# Mutations in a nanobody against an HNH endonuclease

Target, an HNH endonuclease from Pseudomonadota: MTTEMMALPDPYVPSLDTCVFTEDEKAAIAKAIATQKPWDWKPGGAEEANLVAAKVKIRDLHRARHGDRCCYCRFPLHGGGHFIVDPEHVLPKSLAAYRPLAYTVWNLGIACKRCNMQYKRAKIDFVVDAVSAAALQDSANYRLVHPNFDLYKEHISISIEMNDDVTLIKYTKQPGSEKGPYTYDYFNLKEREVGSFDAAQGLDVPDDLGKGAQEAQELARKFGQ

Starting nanobody, numbered sequentially rather than by an antibody scheme: QLQLQESGPGLVKPSETLSLTCTVSGGDSILGVGIWGWIRQPPGKGLEWIGHIFFLGITNYNPSLENRVTISVDTSKNQFSLKLSSVTAADTAVYYCARAGIETPNFDHRGQGTLVTVSS

In silico complex, binder last:
């Protein structure tokens, strides 16, 4: 079908092209992306079962590609006893213009709740050219480390040291990378490092966070009610 | 700055097909990601949404018109178009092409409009 198209740069295994949908799954997806909320559309019956099957394929692919770690902060996703994780949409499905990409595998990854719901949400300020369809699959079009177009360790890496009751987190930004520092700041990965360091020494994270962090905490309290 | 310009015949006979083209120009004007739509305003009435198309060709049409309407895109000409078949006098209106932005779901840019009169 698209074998004459330019191959996607794919630094991960299994490759994105191994995610193959059946004809019934493709038909269900086509109907879903015509609705206002394609990821949350629940038609019932066999059609809904096909969408569930498609989502399972997408989730399992990205879990394997990222080793059950968040595509943005690389923290393990399964340590909290929850094994079902919804895929993350890099170009958010909540922005109507990107609705056609809701089931597009290169636009998906797997992310922790912190990165997805607190920091990235529905923002696209990390996108250089938001309107050119040709630019959407270009690594250079994203200021953050893209889950499918960038090898994470070429930009930033994580070290986690666990000693019974203590966990220390450190990030190393690769020299020369612009995406590494951007991703570190965008997802406030310093907070993960500082929090782990303070916990290791018996200290709490300071209440006096920056204004942006205070606003995020306030919003989390409101939505947690 | 983004500009949208409607073009097409201003007079269409009953039972024929109304055909309009929207040419996109200016600014970051490449016809691409976005929601590209047609709306109309019949004389003395409010605005009526006709339909829209996404950059991957997915369309949504007003259910009252869906059997008669086709919206398509020609990216090589930076244009999108409306065809409304089997017109009657009730289809006389000012027709606007419009764009909804990525972060704003409402049509925030539209052309100046073109009057189409359906008359025998």
């Amino acid at each position: 079908m698209t074998t004459e198209m330019m191959a996607l740069p794919d630094p991960y295994v299994p490759s994105l092209d191994t995610c193959v949908f059946t004809e019934d799954e493709k038909a269900a997806i086509a109907k879903a992306i015509a609705t206002q909320k394609p990821w949350d559309w629940k038609p019932g019956g066999a059609e809904e079962a096909n969408l569930v099957a498609a989502k399972v394929k997408i989730r399992d692919l990205h879990r394997a590609r990222h080793g059950d770690r968040c595509c943005y902060c690389r923290f393990p996703l399964h340590g909290g006893g929850h094994f079902i994780v919804d895929p993350e949409h890099v170009l958010p499905k909540s922005l109507a213009a990107y609705r056609p990409l809701a089931y597009t595998v290169w636009n998906l990854g797997i992310a922790c709740k912190r990165c997805n719901m607190q920091y990235k949400r529905a923002k696209i300020d990390f996108v250089v050219d938001a309107v050119s369809a040709a630019a959407l699959q270009d690594s250079a079009n994203y200021r953050l480390v893209h889950p499918n177009f960038d090898l994470y360790k070429e930009h930033i890496s994580i070290s986690i040291e666990m000693n019974d009751d203590v966990t220390l987190i450190k990030y190393t930004k690769q020299p020369g990378s612009e995406k590494g520092p951007y991703t570190y700041d965008y997802f406030n990965l310093k907070e993960r490092e500082v929090g782990s360091f303070d916990a290791a020494q018996g200290l709490d994270v300071p209440d006096d966070l920056g204004k942006g962090a205070q606003e995020a905490q306030e919003l989390a309290r409101k939505f947690g009610q | 700055q983004l500009q949208l310009q409607e073009s097409g015949p201003g007079l269409v006979k009953p039972s024929e097909t109304l055909s309009l083209t929207c040419t996109v120009s200016g600014g970051d004007s490449i016809l691409g990601v976005g929601i590209w739509g047609w709306i109309r305003q019949p004389p003395g009435k409010g605005l009526e949404w006709i339909g829209h198309i996404f950059f991957l060709g997915i369309t949504n049409y007003n259910p009252s018109l869906e059997n008669r309407v086709t919206i398509s895109v020609d990216t090589s000409k930076n244009q999108f178009s409306l065809k409304l078949s089997s017109v009657t006098a009730a289809d006389t209106a000012v027709y606007y092409c419009a764009r909804a932005g990525i972060e704003t779901p409402n049509f925030d840019h539209r052309g100046q409009g073109t009057l189409v009169t359906v008359s025998s």

All structures and binding effects here are computed, not measured.

## Candidate 1: V33→I/N60→Q/I102→L

The likely effect of V33→I/N60→Q/I102→L is that binding gets much weaker than in the starting design, which remains the baseline. Before mutation, binder V33 in CDR1 sits against target A97, Y98, V131 and L136 and shares a backbone hydrogen bond with V131. Binder N60 in CDR2 hydrogen-bonds to target R99 and the A34 backbone, while I102 in CDR3 meets target L95, A97, Y98, A130 and V131. The variant cannot be placed reliably, and the three effects cannot be separated.

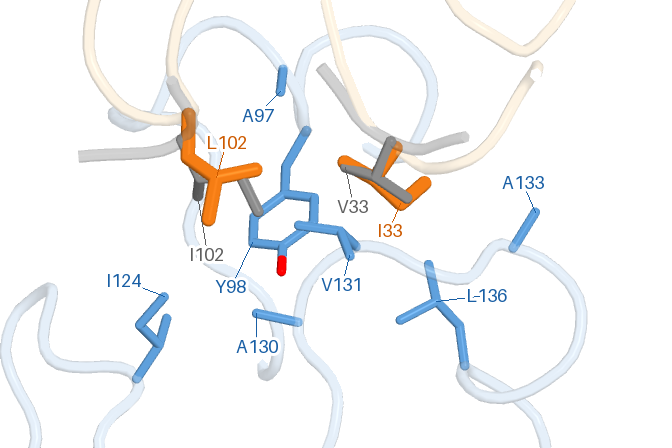
V33→I and I102→L near target A97, Y98, V131 and L136, with old side chains gray, new ones orange and target residues blue. Each close-up shows one of several predicted models, with close polar atoms joined by dashes; some don't hold up in repeat predictions, and the text doesn't count them.

## Candidate 2: V33→I/N60→Q/N106→D

Once V33→I/N60→Q/N106→D is introduced, the predicted interaction weakens sharply. Binder N106 in CDR3 has no consistent target contact, and the variant's binding geometry is uncertain. Keeping binder I102 does not rescue the design, so suspicion falls on the mutations shared with candidate 1, both of which enlarge a contacting side chain.

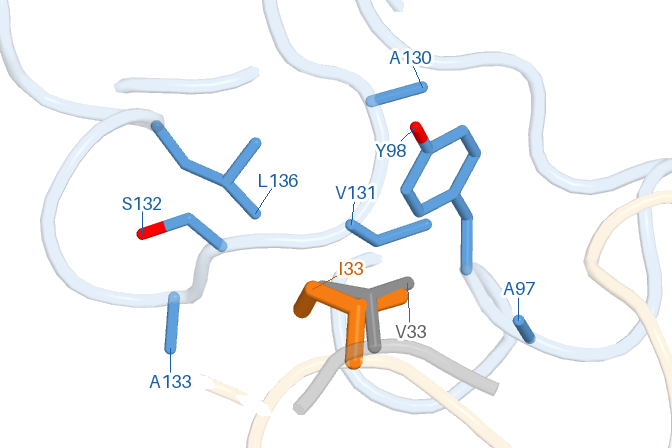
V33→I among target A97, Y98, V131 and L136.

## Candidate 3: G32→A

The G32→A variant is expected to bind less tightly than the baseline. Binder G32 in CDR1 only grazes target V131, and no dependable placement emerges with alanine. The methyl group may disturb the loop beside binder V33 without offering a compensating interaction.

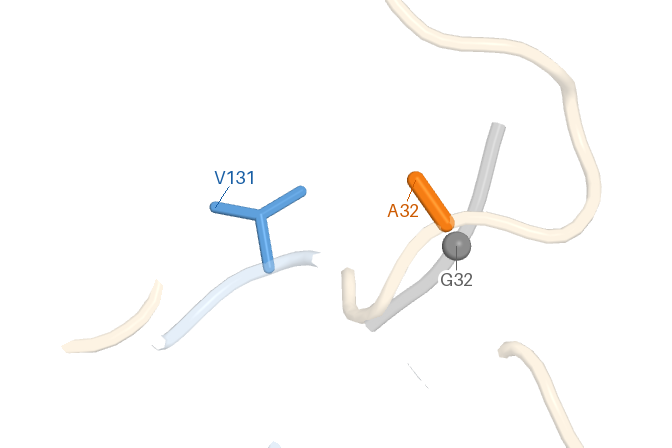
G32→A beside target V131.

## Candidate 4: V33→Y/F54→L/I102→V

The predicted effect of V33→Y/F54→L/I102→V is that binding gets much weaker. Binder F54 in CDR2 rests on target R99 and P100 in the baseline. The mutations shrink this side chain and binder I102 while putting a large ring in place of V33. Crowding at position 33 is plausible, but the new contacts are unresolved and no mutation is isolated.

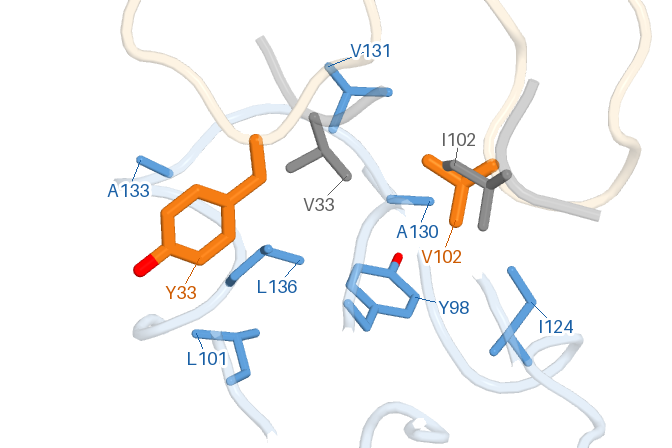
I102→V and V33→Y near target Y98, A130, V131 and L136.

## Candidate 5: D28→A/G32→M/I35→F

With D28→A/G32→M/I35→F introduced, the modelled interaction weakens greatly. All three lie in CDR1, where D28 and G32 brush target V131 and I35 lies against target A96 and A97. Added bulk may spoil the loop's fit, though without a reliable complex the cause stays open.

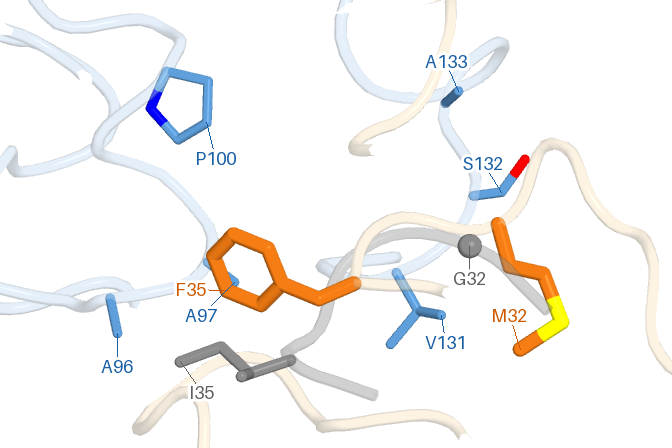
I35→F and G32→M near target A96, A97, V131 and A133.

## Candidate 6: F54→N

The F54→N variant is predicted to bind far less tightly than the baseline. The binder's phenyl ring covers target R99 and P100, whereas the asparagine variant has no well-defined position on the target. A proline ring and the carbon stem of arginine both offer nonpolar surface, which a short polar amide probably matches poorly.

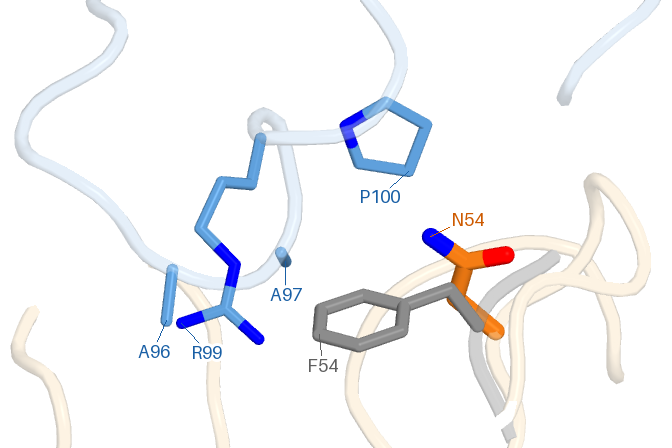
F54→N laid onto the baseline pose, near target A96, A97, R99 and P100.

## Candidate 7: I35→F

The expected effect of I35→F alone is that binding gets much weaker. Binder I35 meets target A96 and A97 on a helix, and the replacement's contacts cannot be assigned. Alanines allow a close approach to the helix backbone, which may leave no room for a rigid ring. This mutation could by itself account for candidate 5.

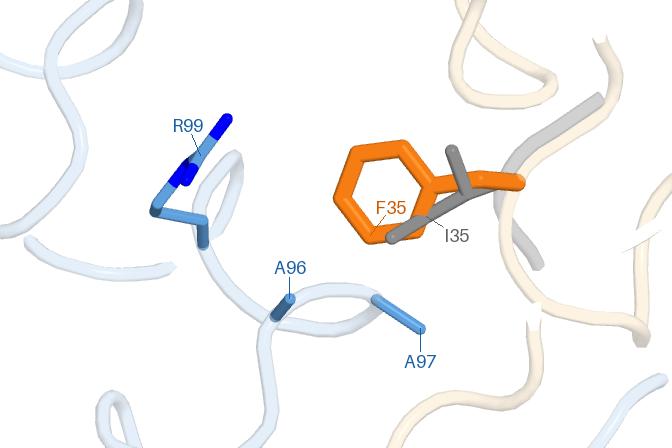
I35→F laid onto the baseline pose, beside target A96, A97 and R99.

## Candidate 8: V33→I

Once V33→I is introduced alone, the computed interaction weakens sharply. Binder V33 nestles between target A97 and Y98 and target V131 and L136, yet with just one more carbon the complex becomes uncertain. The likely reading is a tight pocket, where extra volume may also strain the backbone hydrogen bond to V131. This would suffice to explain candidates 1 and 2, leaving their other mutations unjudged.

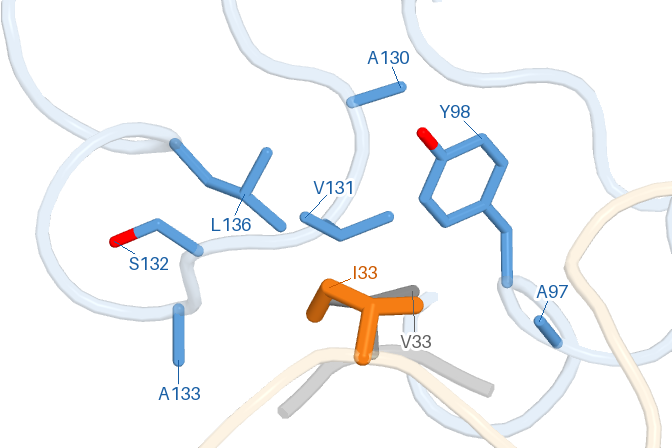
V33→I surrounded by target A97, Y98, V131 and L136.

## Candidate 9: D28→L

The D28→L variant is expected to bind far more tightly than the baseline, and it becomes the new baseline. Binder residue 28 only skims target V131 before and after, so the contacts do not explain the gain. Removing a charge near a nonpolar residue may help, as may a change in how CDR1 settles.

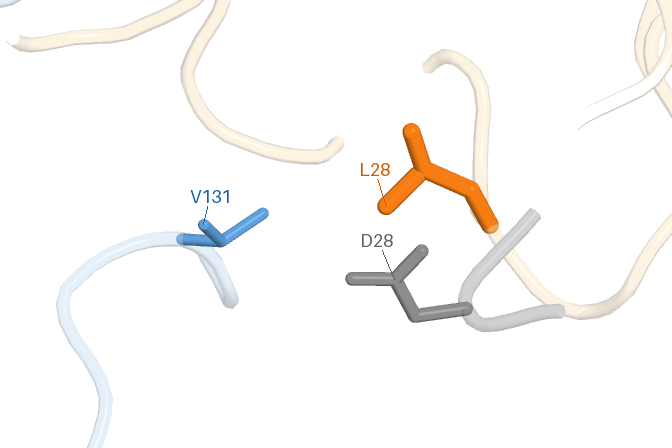
D28→L beside target V131, with the old binder laid onto the new pose.

## Candidate 10: V33→I/R99→K/I102→W

The likely effect of V33→I/R99→K/I102→W is that binding gets much weaker than in the new baseline. The binder's own R99, in CDR3, has only marginal contact with target V131, while binder V33 and I102 both lean on target A97, Y98 and V131. The variant yields no trustworthy geometry. Tryptophan may overfill this patch, but V33→I is already damaging alone.

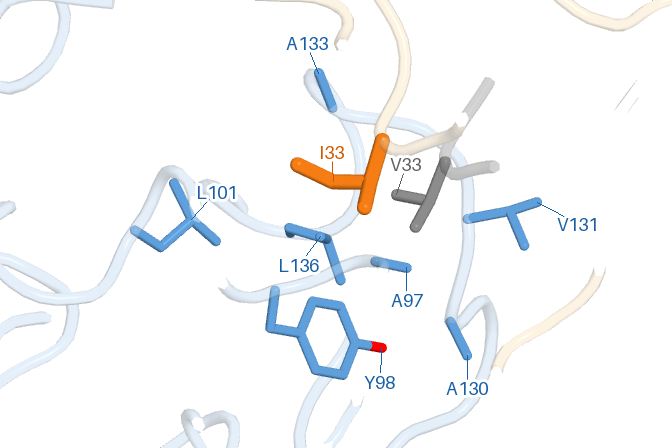
V33→I near target A97, Y98, L101, V131 and L136.

## Candidate 11: L56→P

Once L56→P is introduced, the predicted interaction weakens greatly. Binder L56 in CDR2 lies against target P100, and the variant cannot be positioned with confidence. Proline shortens the nonpolar reach, removes a backbone NH and restricts the backbone, so it may both lose this contact and displace neighboring binder F54 and F55.

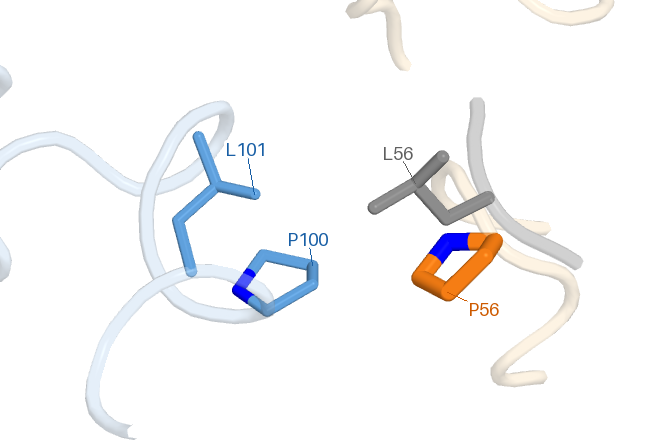
L56→P beside target P100 and L101.

## Candidate 12: G32→R

The G32→R variant is predicted to bind far less tightly than the baseline. Binder G32 now lightly touches target V131 and A133, while arginine's contacts remain undetermined. A long, positively charged side chain probably suits this close, uncharged surface poorly.

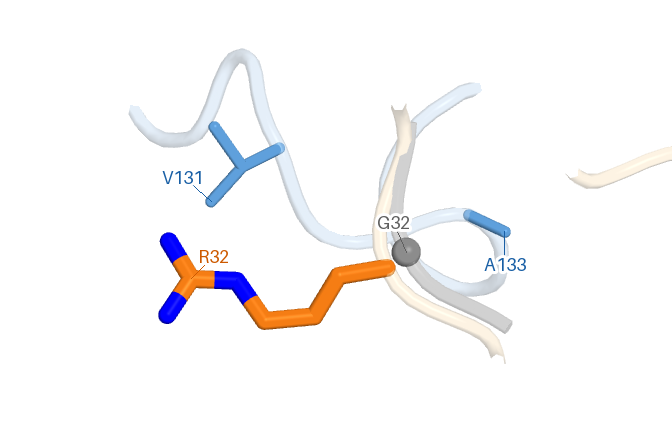
G32→R beside target V131 and A133.

## Candidate 13: F54→L

The expected effect of F54→L is that binding stays about the same, so the baseline keeps F54. Leucine retains contact with target P100 but loses R99, and binder I102 loses target L95 and V131. Set against F54→N, this suggests that nonpolar cover of P100 matters more than aromaticity. It also makes F54→L an unlikely main cause of the loss in candidate 4.

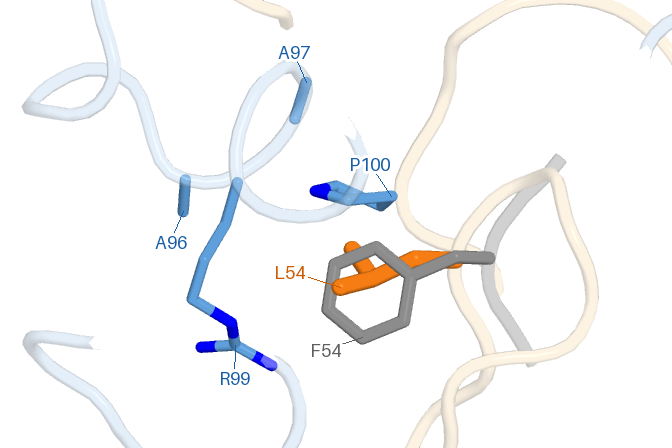
F54→L near target A96, A97, R99 and P100.

## Candidate 14: L31→S

Once L31→S is introduced, the modelled interaction strengthens, and the mutation joins D28→L in the baseline. Binder residue 31 in CDR1 makes only glancing contact with target A133 in either form, so the contacts offer no explanation. A small polar residue may simply suit this edge of the interface better than leucine.

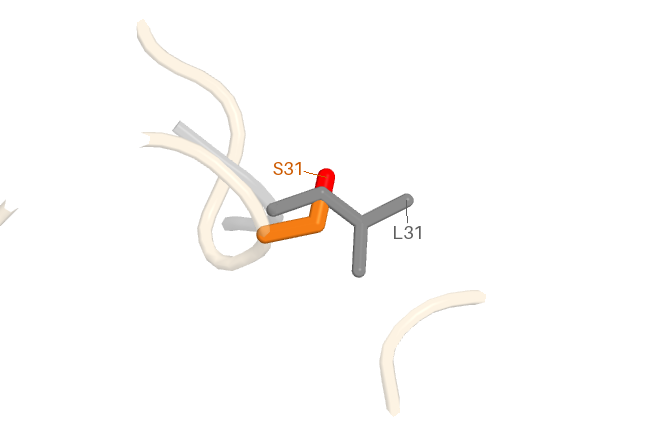
L31→S, with no target residue close enough to be drawn.

## Candidate 15: S31→W/F54→W/E103→I

The S31→W/F54→W/E103→I variant is expected to bind far less tightly than the baseline. In that baseline, binder S31 grazes target A133, binder F54 meets target A97, R99 and P100, and E103 in CDR3 rests on target I124. The new arrangement is uncertain, and either bulky tryptophan or the loss of glutamate could be responsible.

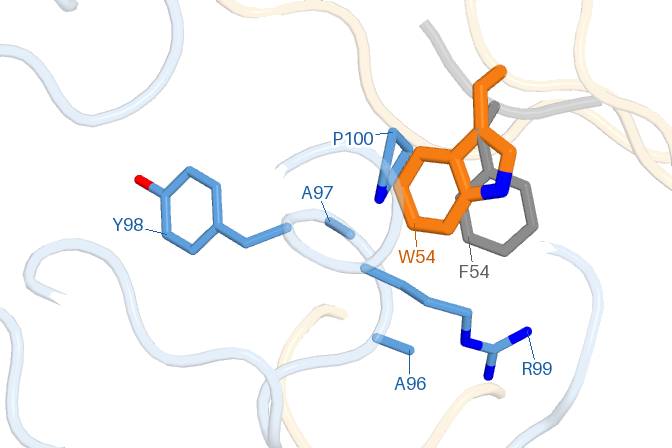
F54→W laid onto the baseline pose, near target A97, R99 and P100.

## Candidate 16: G32→D/F55→W/I58→G

The predicted effect of G32→D/F55→W/I58→G is that binding gets stronger, and all three mutations enter the baseline. Where glycine hardly reaches the target, binder D32 sits against target V131 and hydrogen-bonds to the A133 backbone. Its short side chain can accept a hydrogen bond, which may set it apart from alanine and arginine here.

In CDR2, F55 contacts target P100, L101 and L136. Its replacement W55 contacts L101, A133 and L136 and adds a hydrogen bond to the target A97 backbone, consistent with tryptophan's ring NH acting as a donor. Binder G58 gives up the contacts of I58 with target I33, A34 and P100, and binder I102 loses target A97. The new hydrogen bonds may outweigh these losses, but no single mutation can be credited.

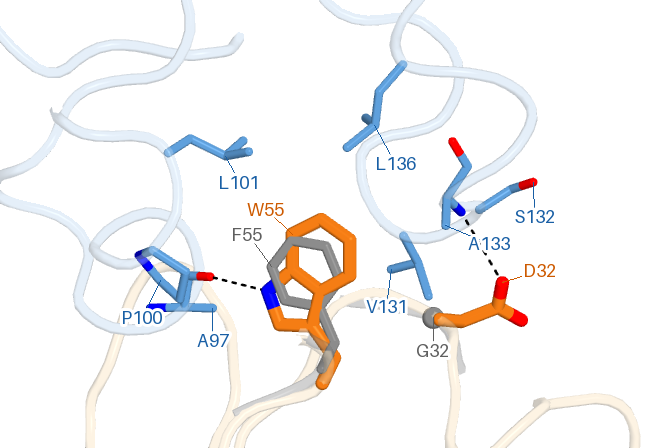
F55→W and G32→D near target A97, L101, V131, A133 and L136.

## Candidate 17: D32→G/V33→F/I35→F

With D32→G/V33→F/I35→F introduced, the computed interaction weakens sharply, and the baseline stands. Glycine removes the side chain that bonds to target A133, while phenyl rings replace binder V33 by target Y98 and V131 and binder I35 by target A96 and A97. No reliable complex results. Crowding would agree with candidates 7 and 8, though the individual contributions are unknown.

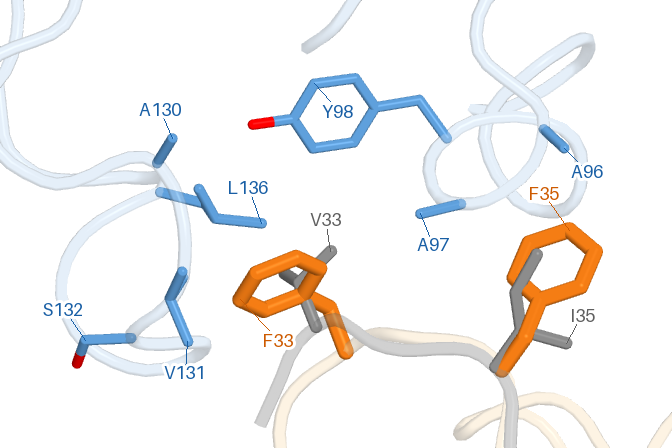
V33→F and I35→F laid onto the baseline pose, near target A96, A97, Y98, V131 and L136.

## Final design: D28→L/L31→S/G32→D/F55→W/I58→G

Candidate 16 ranks best overall. Its interface is modelled with confidence, and it is predicted to bind far more tightly than the starting nanobody.

Final sequence: QLQLQESGPGLVKPSETLSLTCTVSGGLSISDVGIWGWIRQPPGKGLEWIGHIFWLGGTNYNPSLENRVTISVDTSKNQFSLKLSSVTAADTAVYYCARAGIETPNFDHRGQGTLVTVSS

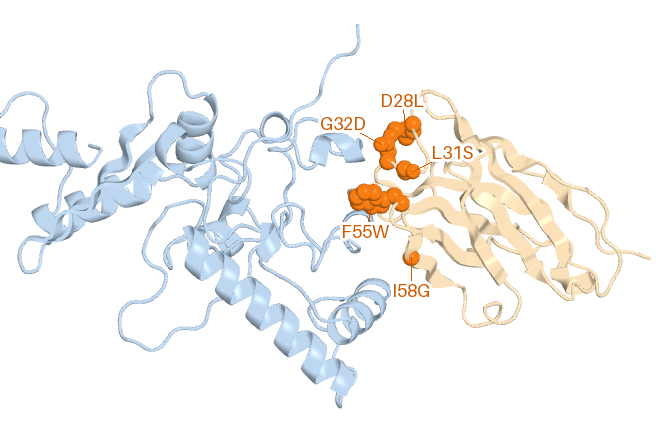
The final complex, with the target pale blue, the binder pale orange and side chains that differ from the start as orange spheres.

## What the predictions favor for this target

The predictions favor closely fitted nonpolar side chains over target residues 95–101 and the nearby V131, A133 and L136, supported by hydrogen bonds to the target backbone. In CDR1, that means valine at 33 and isoleucine at 35. At the loop's periphery, L28 and S31 each improve predicted binding for reasons the contacts do not reveal.

In CDR2, position 54 favors a hydrophobic residue over target P100, with phenylalanine and leucine about equal, and position 56 favors leucine over proline. Binder D32 and W55 supply a short acceptor and an aromatic donor for the target backbone, although their benefit is shown only jointly and with G58. The best design also keeps binder N60 bonded to target A34, binder I102 against target L95, Y98, A130 and V131, and binder E103 against target I124, but none of these is varied alone.

The changes to avoid in the binder are extra bulk at 33 or 35, a small polar residue such as asparagine at 54, proline at 56, and alanine or arginine at 32.